A surface that mixes nonpolar side chains, charged groups and the backbone of a strand poses a problem of balance: a binder must cover the first without leaving the others short of polar partners. Such a site was examined on the GTP cyclohydrolase 1 type 2 homolog from Mycobacterium, with a nanobody as the binder. All structures and binding effects described here were computed, and none was tested by experiment.

Target sequence: MSVRLADVIEVLDQAYPPRLAESWDSVGLVCGDPADVVDSVTVAVDATAAVVDEVPEGGLLLAHHPLLLRGVDTVAASTPKGALVHRLIRSGRSLFTAHTNADSASPGSPTRWRRRWV

Starting nanobody: QVQLQESGGGLVAAGGSLRLSCAASGNTLFIVEMGWYRQAPGKERELVASIGVTGSTDYADSVKGRFTISRDNAKNTVYLAMASLKPEDTAVYYCAARRIPIRLAGNRQNEKPYYWGQGTQVTVSS

Co-folded model of the target and the binder:
């Protein structure tokens, strides 16, 4: 059975309802096509370049901290955040953020985020 | 790690009914499919029924119309309602779960995508 990103998003939204996020927050799907197949999930606190490189192609990166919280005026690959977005898209990788909604749904600090998955 | 606990097996007369339950515990987020397999003595383990995260179901031809799989997502539990039982349904029934492989960034350990229960005996007497 193939699992689509949309199915994974449904699971994540049930566990970490977006309505629980603080009003200033940016949670949910950051990058990726909901119609694509997802074969793996990599969990991290931050979506750094090193972390993105660890994600298998076609995999979902589940990050606690938003990559684009304050937004961007460009995603050109010449910019640091644009380079990450391009790297994700070109390799079929996706990025999802569970931030203050995750803290509210399962109270704990960011240092406990990784422990939830061990 | 995911742990699966089956219950509801037993001895029943032909034509009778049983309801199997399988509760998943542990790291259950991203379980995308759960189901039941059975193995009779001297035979290979075979799929009986499965249910995916979207609610889609699959049944072995030998049980269609007699068995119904369902799930309770809040409890991470799947059920197999077995009706019109026949002696050939006698087997050990195993719960199985498939999870999308999860890893922590920086961690080299890969989690297994498939998990099995220890099985529950169903015996259908003539």
């Amino acid at each position: 059975m193939s699992v689509r990103l949309a199915d994974v998003i449904e699971v994540l939204d049930q566990a970490y309802p977006p309505r629980l996020a603080e009003s200033w927050d940016s949670v949910g799907l950051v990058c990726g096509d909901p119609a694509d197949v997802v074969d793996s999930v990599t969990v991290a606190v931050d979506a750094t370049a090193a972390v993105v490189d660890e994600v298998p192609e076609g995999g979902l990166l589940l990050a606690h901290h938003p990559l684009l919280l304050r937004g961007v005026d460009t995603v050109a690959a010449s910019t640091p955040k644009g380079a990450l977005v391009h790297r994700l898209i070109r390799s079929g990788r996706s990025l999802f953020t569970a931030h203050t909604n995750a803290d509210s749904a399962s109270p704990g600090s960011p240092t406990r985020w990784r422990r939830r998955w061990v | 790690q995911v742990q699966l606990q089956e219950s509801g097996g037993g001895l029943v007369a032909a034509g009778g009914s049983l309801r199997l339950s399988c509760a998943a515990s542990g790291n259950t987020l991203f379980i995308v499919e759960m189901g039941w397999y059975r193995q009779a003595p001297g035979k290979e383990r075979e799929l009986v029924a499965s249910i995916g995260v979207t609610g889609s179901t699959d049944y072995a031809d030998s049980v269609k119309g007699r068995f119904t799989i369902s799930r309770d997502n809040a409890k991470n539990t799947v059920y197999l309602a077995m009706a019109s039982l026949k002696p050939e349904d006698t087997a050990v029934y195993y719960c199985a779960a498939r999870r999308i492989p999860i890893r922590l960034a920086g961690n080299r350990q890969n989690e297994k995508p498939y998990y099995w229960g220890q099985g529950t005996q169903v015996t259908v007497s003539s």

Both chains were numbered sequentially, without an antibody numbering scheme. In the starting model, the binder's CDR3 residues Pro101, Arg103 and Ala105 formed backbone hydrogen bonds along the target strand from Val41 to Val43, while CDR1 lay against target Met1, Val11 and Trp117. Each candidate was made from, and compared with, the best design so far, termed the parent sequence.

## Candidate 1

Together, p.Ile100Asn and p.Ala105Arg in CDR3 were strongly disfavored by the calculation. Ile100 had packed against target Val3 and Ser40, and Ala105 against Ala44 and Val51. The candidate could not be placed reliably, so its contacts were unknown. Polar groups at both positions, one of them bulky, may have suited these largely nonpolar surroundings poorly.

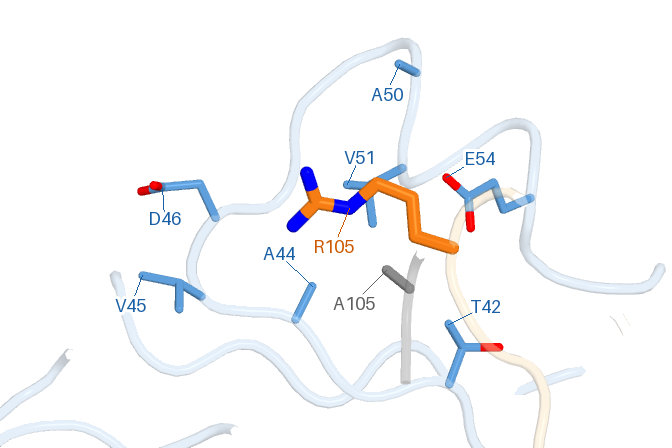
The p.Ala105Arg edit, laid onto the parent's pose near target Ala44, Val51 and Glu54, with the old side chain gray, the new one orange and target residues blue. Each close-up shows one of several predicted models, with close polar atoms joined by dashes; a bond that most other predictions lack is treated as absent in the text.

## Candidate 2

The CDR3 edits p.Arg103Ile and p.Leu104Val were neither favored nor disfavored. Ile103 kept the backbone bonds to the target strand but exchanged arginine's salt bridge and hydrogen bond with Glu54 for packing on Pro56. The shorter Val104 still reached target Arg114 and Trp117, though not Val43 or Val118. The new nonpolar contact may have offset these losses, and the parent sequence stood.

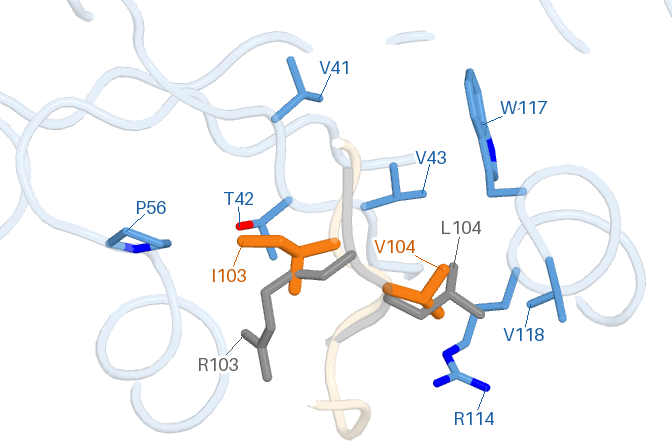
The p.Arg103Ile and p.Leu104Val edits with target Thr42, Pro56, Arg114 and Trp117.

## Candidate 3

Combining p.Arg103Lys, p.Leu104Ile and p.Ala105Leu gave a candidate that the calculation disfavored. Lys103 reproduced arginine's contacts, but Ile104 lost leucine's packing and only grazed target Val43. Leu105 met target Thr42 and Glu54 while losing the backbone bond to Arg114, and binder Gly106 lost its bond to Glu54. Altered shape at positions 104 and 105 therefore seemed the likelier cause.

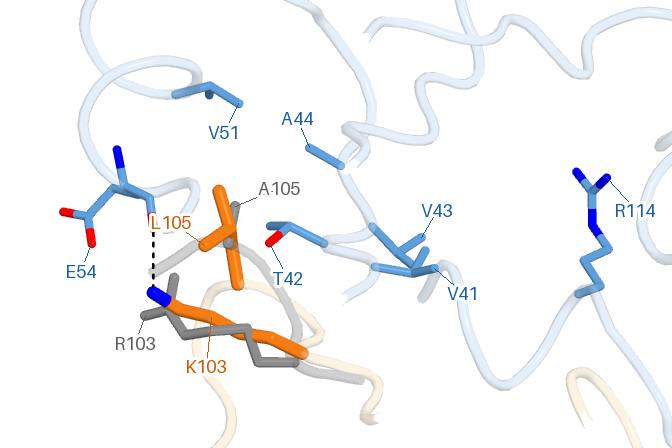
The p.Ala105Leu and p.Arg103Lys edits with target Thr42, Val51 and Glu54.

## Candidate 4

The calculation assessed p.Gly52Thr in CDR2 with p.Ile102Val in CDR3 and favored the pair, which entered the parent sequence. Thr52 lightly touched target Met1 and Asp7, where glycine had made no lasting contact, and position 102 shifted its packing from Trp117 to Val41. Nearby, binder Val53 gained contact with Glu10 and Thr54 hydrogen-bonded to Asp7. Closer seating of CDR2 on this acidic helix plausibly helped, although neither edit was tested alone.

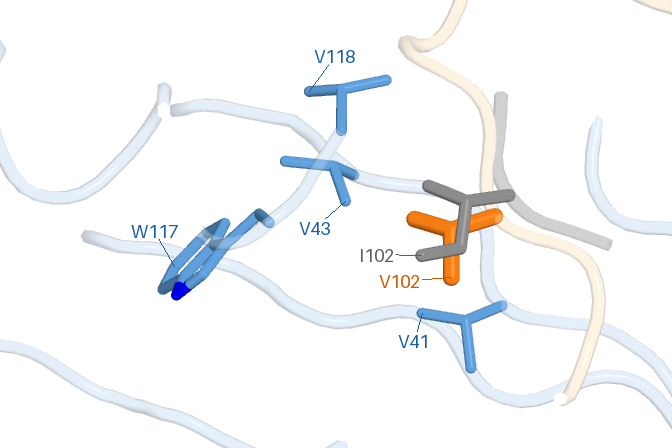
The p.Ile102Val edit with target Val41, Val43 and Trp117.

## Candidate 5

On its own, p.Gln109Phe in CDR3 was favored and was carried forward. Glutamine had only brushed target Val118, whereas the phenyl ring packed against Ser40 and Pro56. Aromatic rings pair well with proline, and this contact apparently outweighed the loss of binder Arg103's salt bridge to Glu54 and of some packing by Ile100 and Ala105.

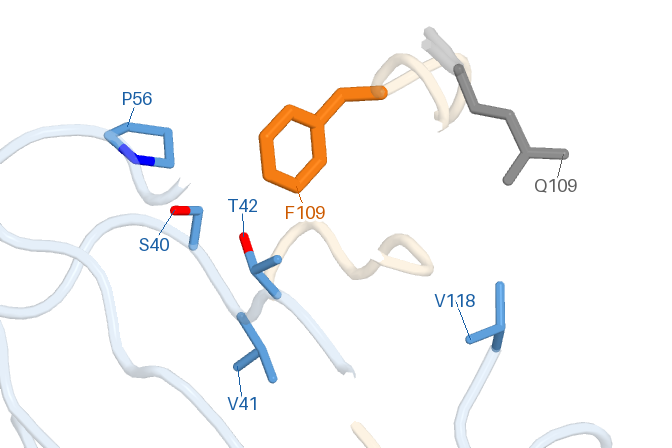
The p.Gln109Phe edit with target Ser40, Pro56 and Val118.

## Candidate 6

The single edit p.Arg103Val was disfavored. Valine preserved the strand pairing but could not supply arginine's hydrogen bonds to target Thr42 and the Glu54 backbone. Unlike isoleucine in candidate 2, it gained no packing on Pro56, which may explain why this loss went uncompensated.

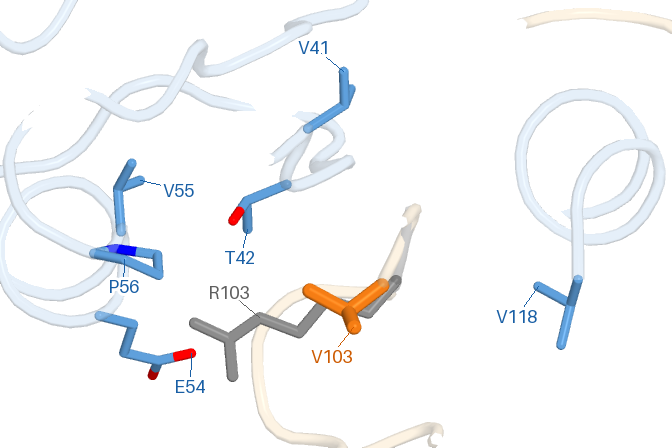
The p.Arg103Val edit with target Thr42, Glu54 and Pro56.

## Candidate 7

Introducing p.Glu33Ala in CDR1 with p.Leu104Pro in CDR3 was favored by the calculation, and both edits were retained. Ala33 packed on target Met1 as glutamate had. Pro104 kept contact with Arg114 and exchanged Val43 and Val118 for Trp117. Elsewhere, binder Val32 reached Val8, Ser50 reached Met1, and Arg98 formed a salt bridge with Asp39. Removing a charge beside methionine or stiffening the loop could each have contributed.

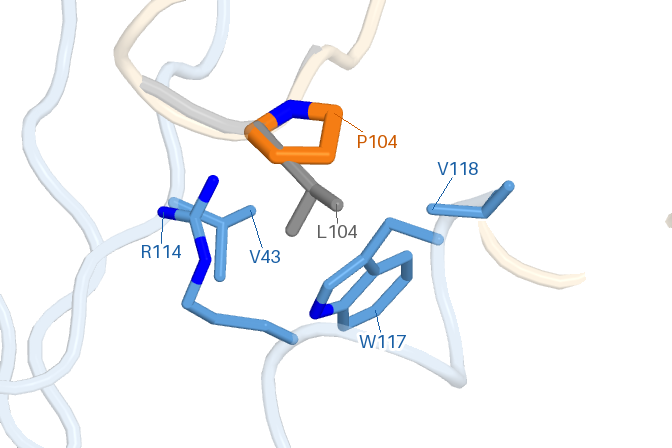
The p.Leu104Pro edit with target Arg114, Trp117 and Val118.

## Candidate 8

For p.Ser56Thr in CDR2, the result was neutral. Neither residue made persistent contact with the target, so the added methyl group presumably had nothing to cover. Serine was kept.

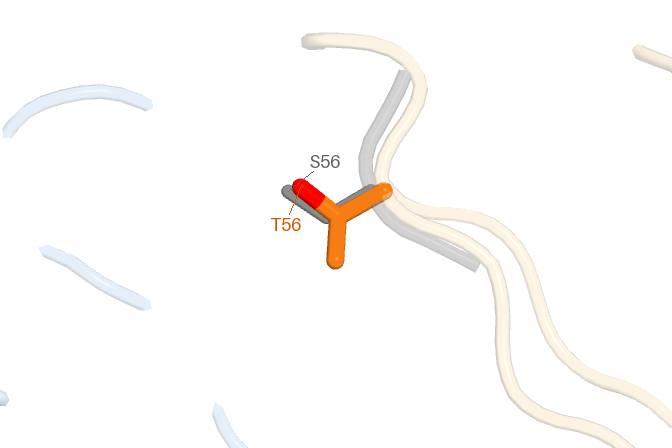
The p.Ser56Thr edit, with no target residue near enough to be drawn.

## Candidate 9

With p.Ile100Val and p.Asn107Tyr in CDR3, the calculation showed no preference, and the parent sequence remained. Val100 kept target Ser40 but no longer reached Asp39 or Val41, and binder Arg98 lost its salt bridge. Tyr107 packed on target Val118, where asparagine had only skimmed Arg114, and binder Phe109 picked up Val41. Gains and losses may have cancelled.

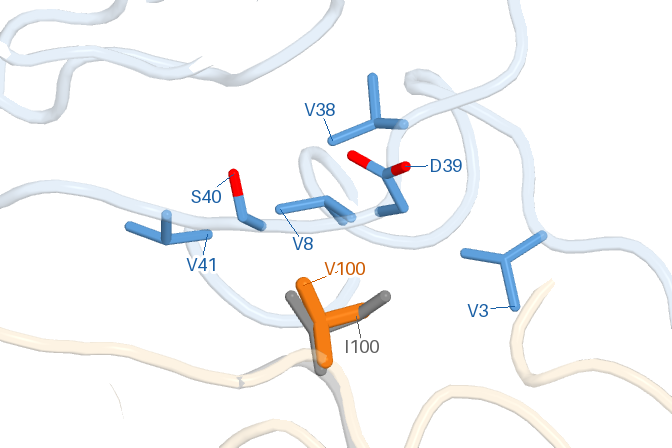
The p.Ile100Val edit with target Asp39, Ser40 and Val41.

## Candidate 10

The combination of p.Val32Ile in CDR1 with p.Arg103Lys and p.Pro104Ile in CDR3 was heavily disfavored. Ile32 retained target Val3 but lost Asp7 and Val8, while Ile104 traded Trp117 for Val118. Binder Tyr114 also lost its hold on Met1, and Ala105 its bond to Arg114. Although Lys103 restored the salt bridge to Glu54, the larger neighbors at 32 and 104 may have unsettled both ends of the interface.

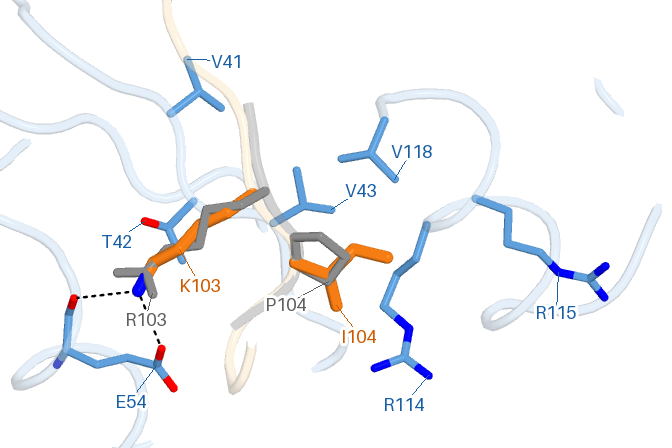
The p.Arg103Lys and p.Pro104Ile edits with target Glu54, Arg114 and Val118.

## Candidate 11

In CDR1, p.Phe30Asn proved neutral and was not adopted. Asparagine kept contact with target Trp117 but gave up the ring's packing on Val11 and Leu12, while binder Leu29 moved from Trp117 to Arg116 and Ile100 gained Val8 and Val38. The aromatic ring thus appeared dispensable despite its nonpolar surroundings.

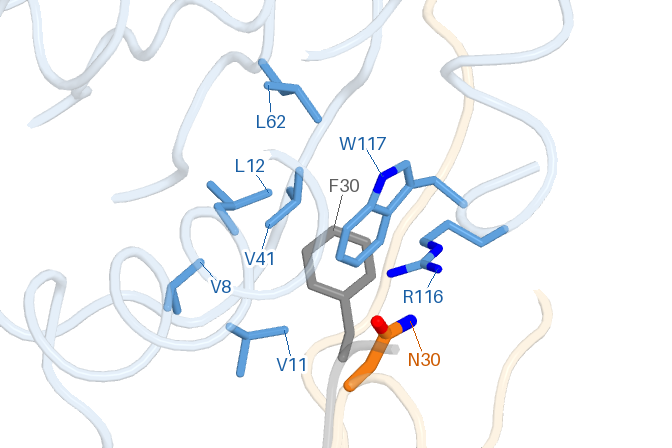
The p.Phe30Asn edit with target Val11, Leu12 and Trp117.

## Candidate 12

Pairing p.Leu29Ala in CDR1 with p.Ser56Thr was neither favored nor disfavored, leaving the parent sequence in place. Leucine's packing on target Trp117 dwindled to light contact with Val11 and Trp117, Thr56 again found no partner, and binder Tyr37 gained contact with Met1. Bulk at position 29 seemed to matter little.

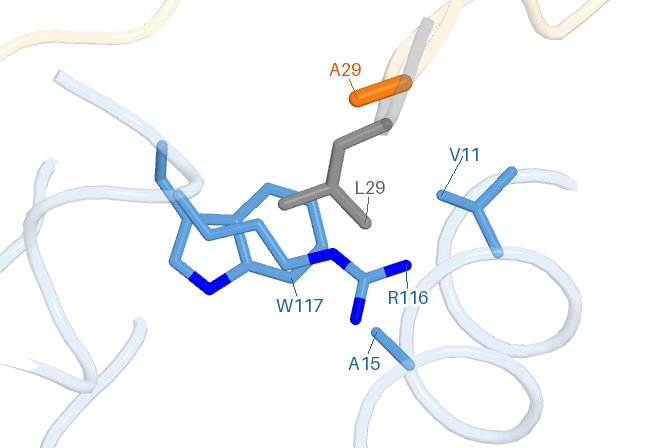
The p.Leu29Ala edit with target Val11, Arg116 and Trp117.

## Candidate 13

Tested alone, p.Ala105Asn was disfavored by the calculation. Asn105 kept the backbone bond to target Val43 and packed on Ala44 and Val51, but the bond to Arg114 disappeared, as did that from binder Arg103 to Thr42. Alongside the earlier arginine and leucine candidates, this suggested that larger side chains fit poorly here, whether polar or not.

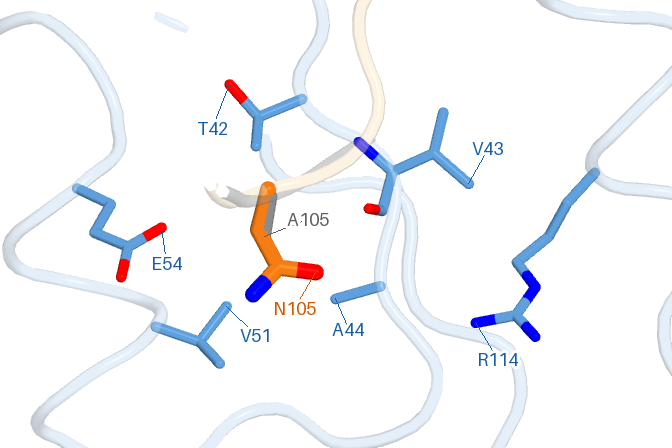
The p.Ala105Asn edit with target Val43, Ala44, Val51 and Arg114.

## Candidate 14

The edits p.Phe30Gly, p.Arg103Lys and p.Glu111Gln were jointly favored and became part of the parent sequence. Gly30 made only slight contact with target Val11 and Trp117, while binder Ile100 gained Val8. Lys103 replaced arginine's hydrogen bonds to Thr42 and the Glu54 backbone with a salt bridge to Glu54. In CDR3, Gln111 hydrogen-bonded to the Trp117 backbone, where glutamate had lacked a partner; an amide can donate such a bond, unlike a carboxylate. Credit could not be assigned to any one edit, particularly as Lys103 had also appeared in disfavored candidates.

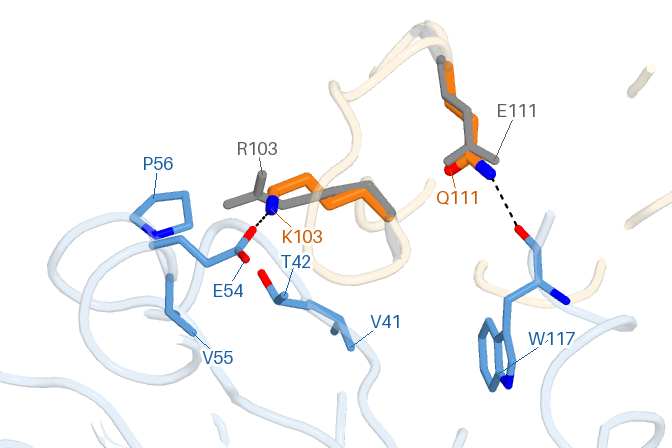
The p.Arg103Lys and p.Glu111Gln edits with target Thr42, Glu54 and Trp117.

## Candidate 15

Applying p.Ala33Trp in CDR1 and p.Thr54Asn in CDR2 produced a strongly disfavored candidate. Trp33 packed on target Met1, as alanine already had. Asn54 hydrogen-bonded to Asp7 and the Ala6 backbone but lost threonine's packing and backbone bond with Asp7. Binder Thr52 also lost its bond to Asp7, Ser50 left Met1, and Val32 left Val8. Crowding by the indole, a disturbed network around Asp7, or both may have been responsible.

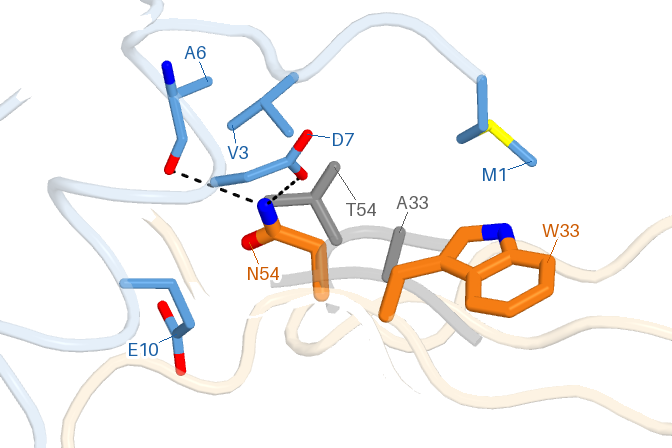
The p.Thr54Asn and p.Ala33Trp edits with target Met1, Ala6, Asp7 and Glu10.

## Candidate 16

When p.Gly30Leu was combined with p.Gly106Glu in CDR3, the calculation disfavored the result. Leu30 restored packing on target Val11 and Trp117, and Glu106 formed a salt bridge with Arg114. However, the backbone bond from position 106 to Glu54 was lost, along with binder Lys103's salt bridge and Gln111's hydrogen bond. Replacing a flexible glycine with an acid near Glu54 may have cost more than the new contacts returned.

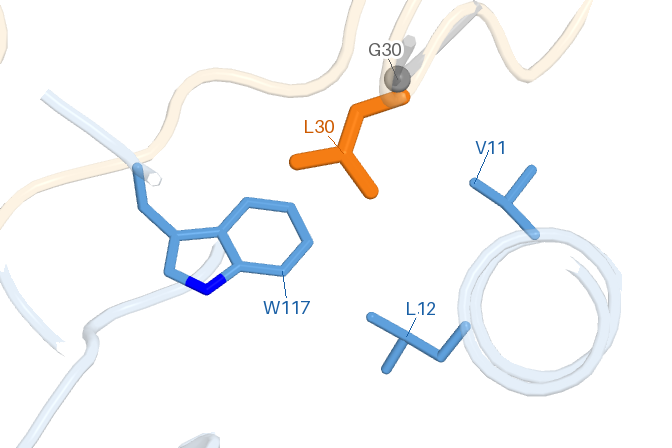
The p.Gly30Leu edit with target Val11, Leu12 and Trp117.

## Candidate 17

The edit p.Gly35Lys, at the end of CDR1, was disfavored. Lysine, like glycine, made only marginal contact with target Met1. Binder Thr52 gained packing on Met1, but Ala33 and Arg98 lost theirs and Val32 left Val8. The long, charged side chain probably displaced its neighbors without finding a partner.

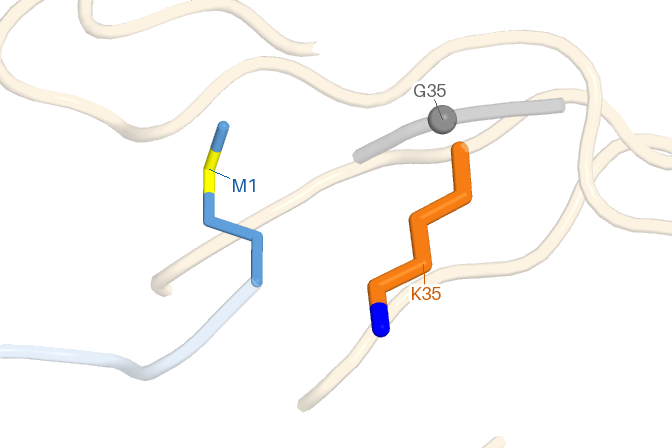
The p.Gly35Lys edit with target Met1.

## Final design and site preferences

Candidate 14 was the best overall and was strongly favored over the starting nanobody, with a confidently modeled interface. It carried p.Phe30Gly, p.Glu33Ala, p.Gly52Thr, p.Ile102Val, p.Arg103Lys, p.Leu104Pro, p.Gln109Phe and p.Glu111Gln.

Final nanobody: QVQLQESGGGLVAAGGSLRLSCAASGNTLGIVAMGWYRQAPGKERELVASITVTGSTDYADSVKGRFTISRDNAKNTVYLAMASLKPEDTAVYYCAARRIPVKPAGNRFNQKPYYWGQGTQVTVSS

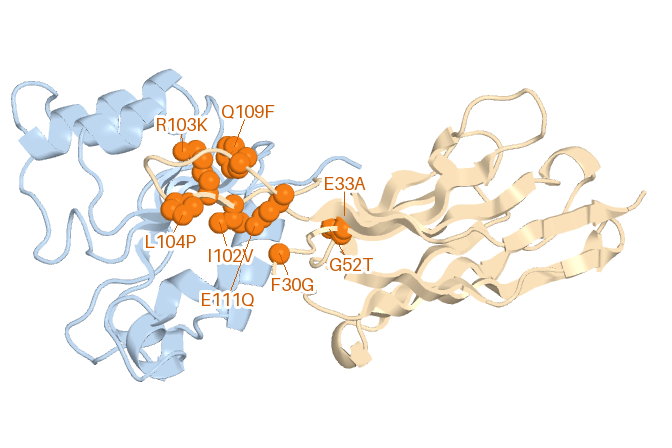
The final complex, with the target pale blue, the binder pale orange and side chains that differ from the start shown as orange spheres.

The predictions favored a CDR3 whose backbone at 101, 103 and 105 paired with the target's Val41–Val43 strand. Around it, they favored aliphatic residues at 100 and 102, a long basic side chain at 103 facing Glu54, and compact Pro104, Ala105 and Gly106. An aromatic ring at 109 against target Pro56 was the only gain traced to a single edit. The preferred design also placed an amide at 111 by the Trp117 backbone, threonines at 52 and 54 on Asp7, and Val32, Ala33, Arg98 and Tyr114 around the target's N-terminal residues.

Large side chains at binder positions 29 and 30 appeared unnecessary, and threonine at 56 made no difference. The predictions argued against valine at 103, lysine at 35 and enlargement of Ala105. On evidence from combined edits only, they also discouraged asparagine at 54 or 100, isoleucine at 32 or 104, tryptophan at 33 and glutamate at 106.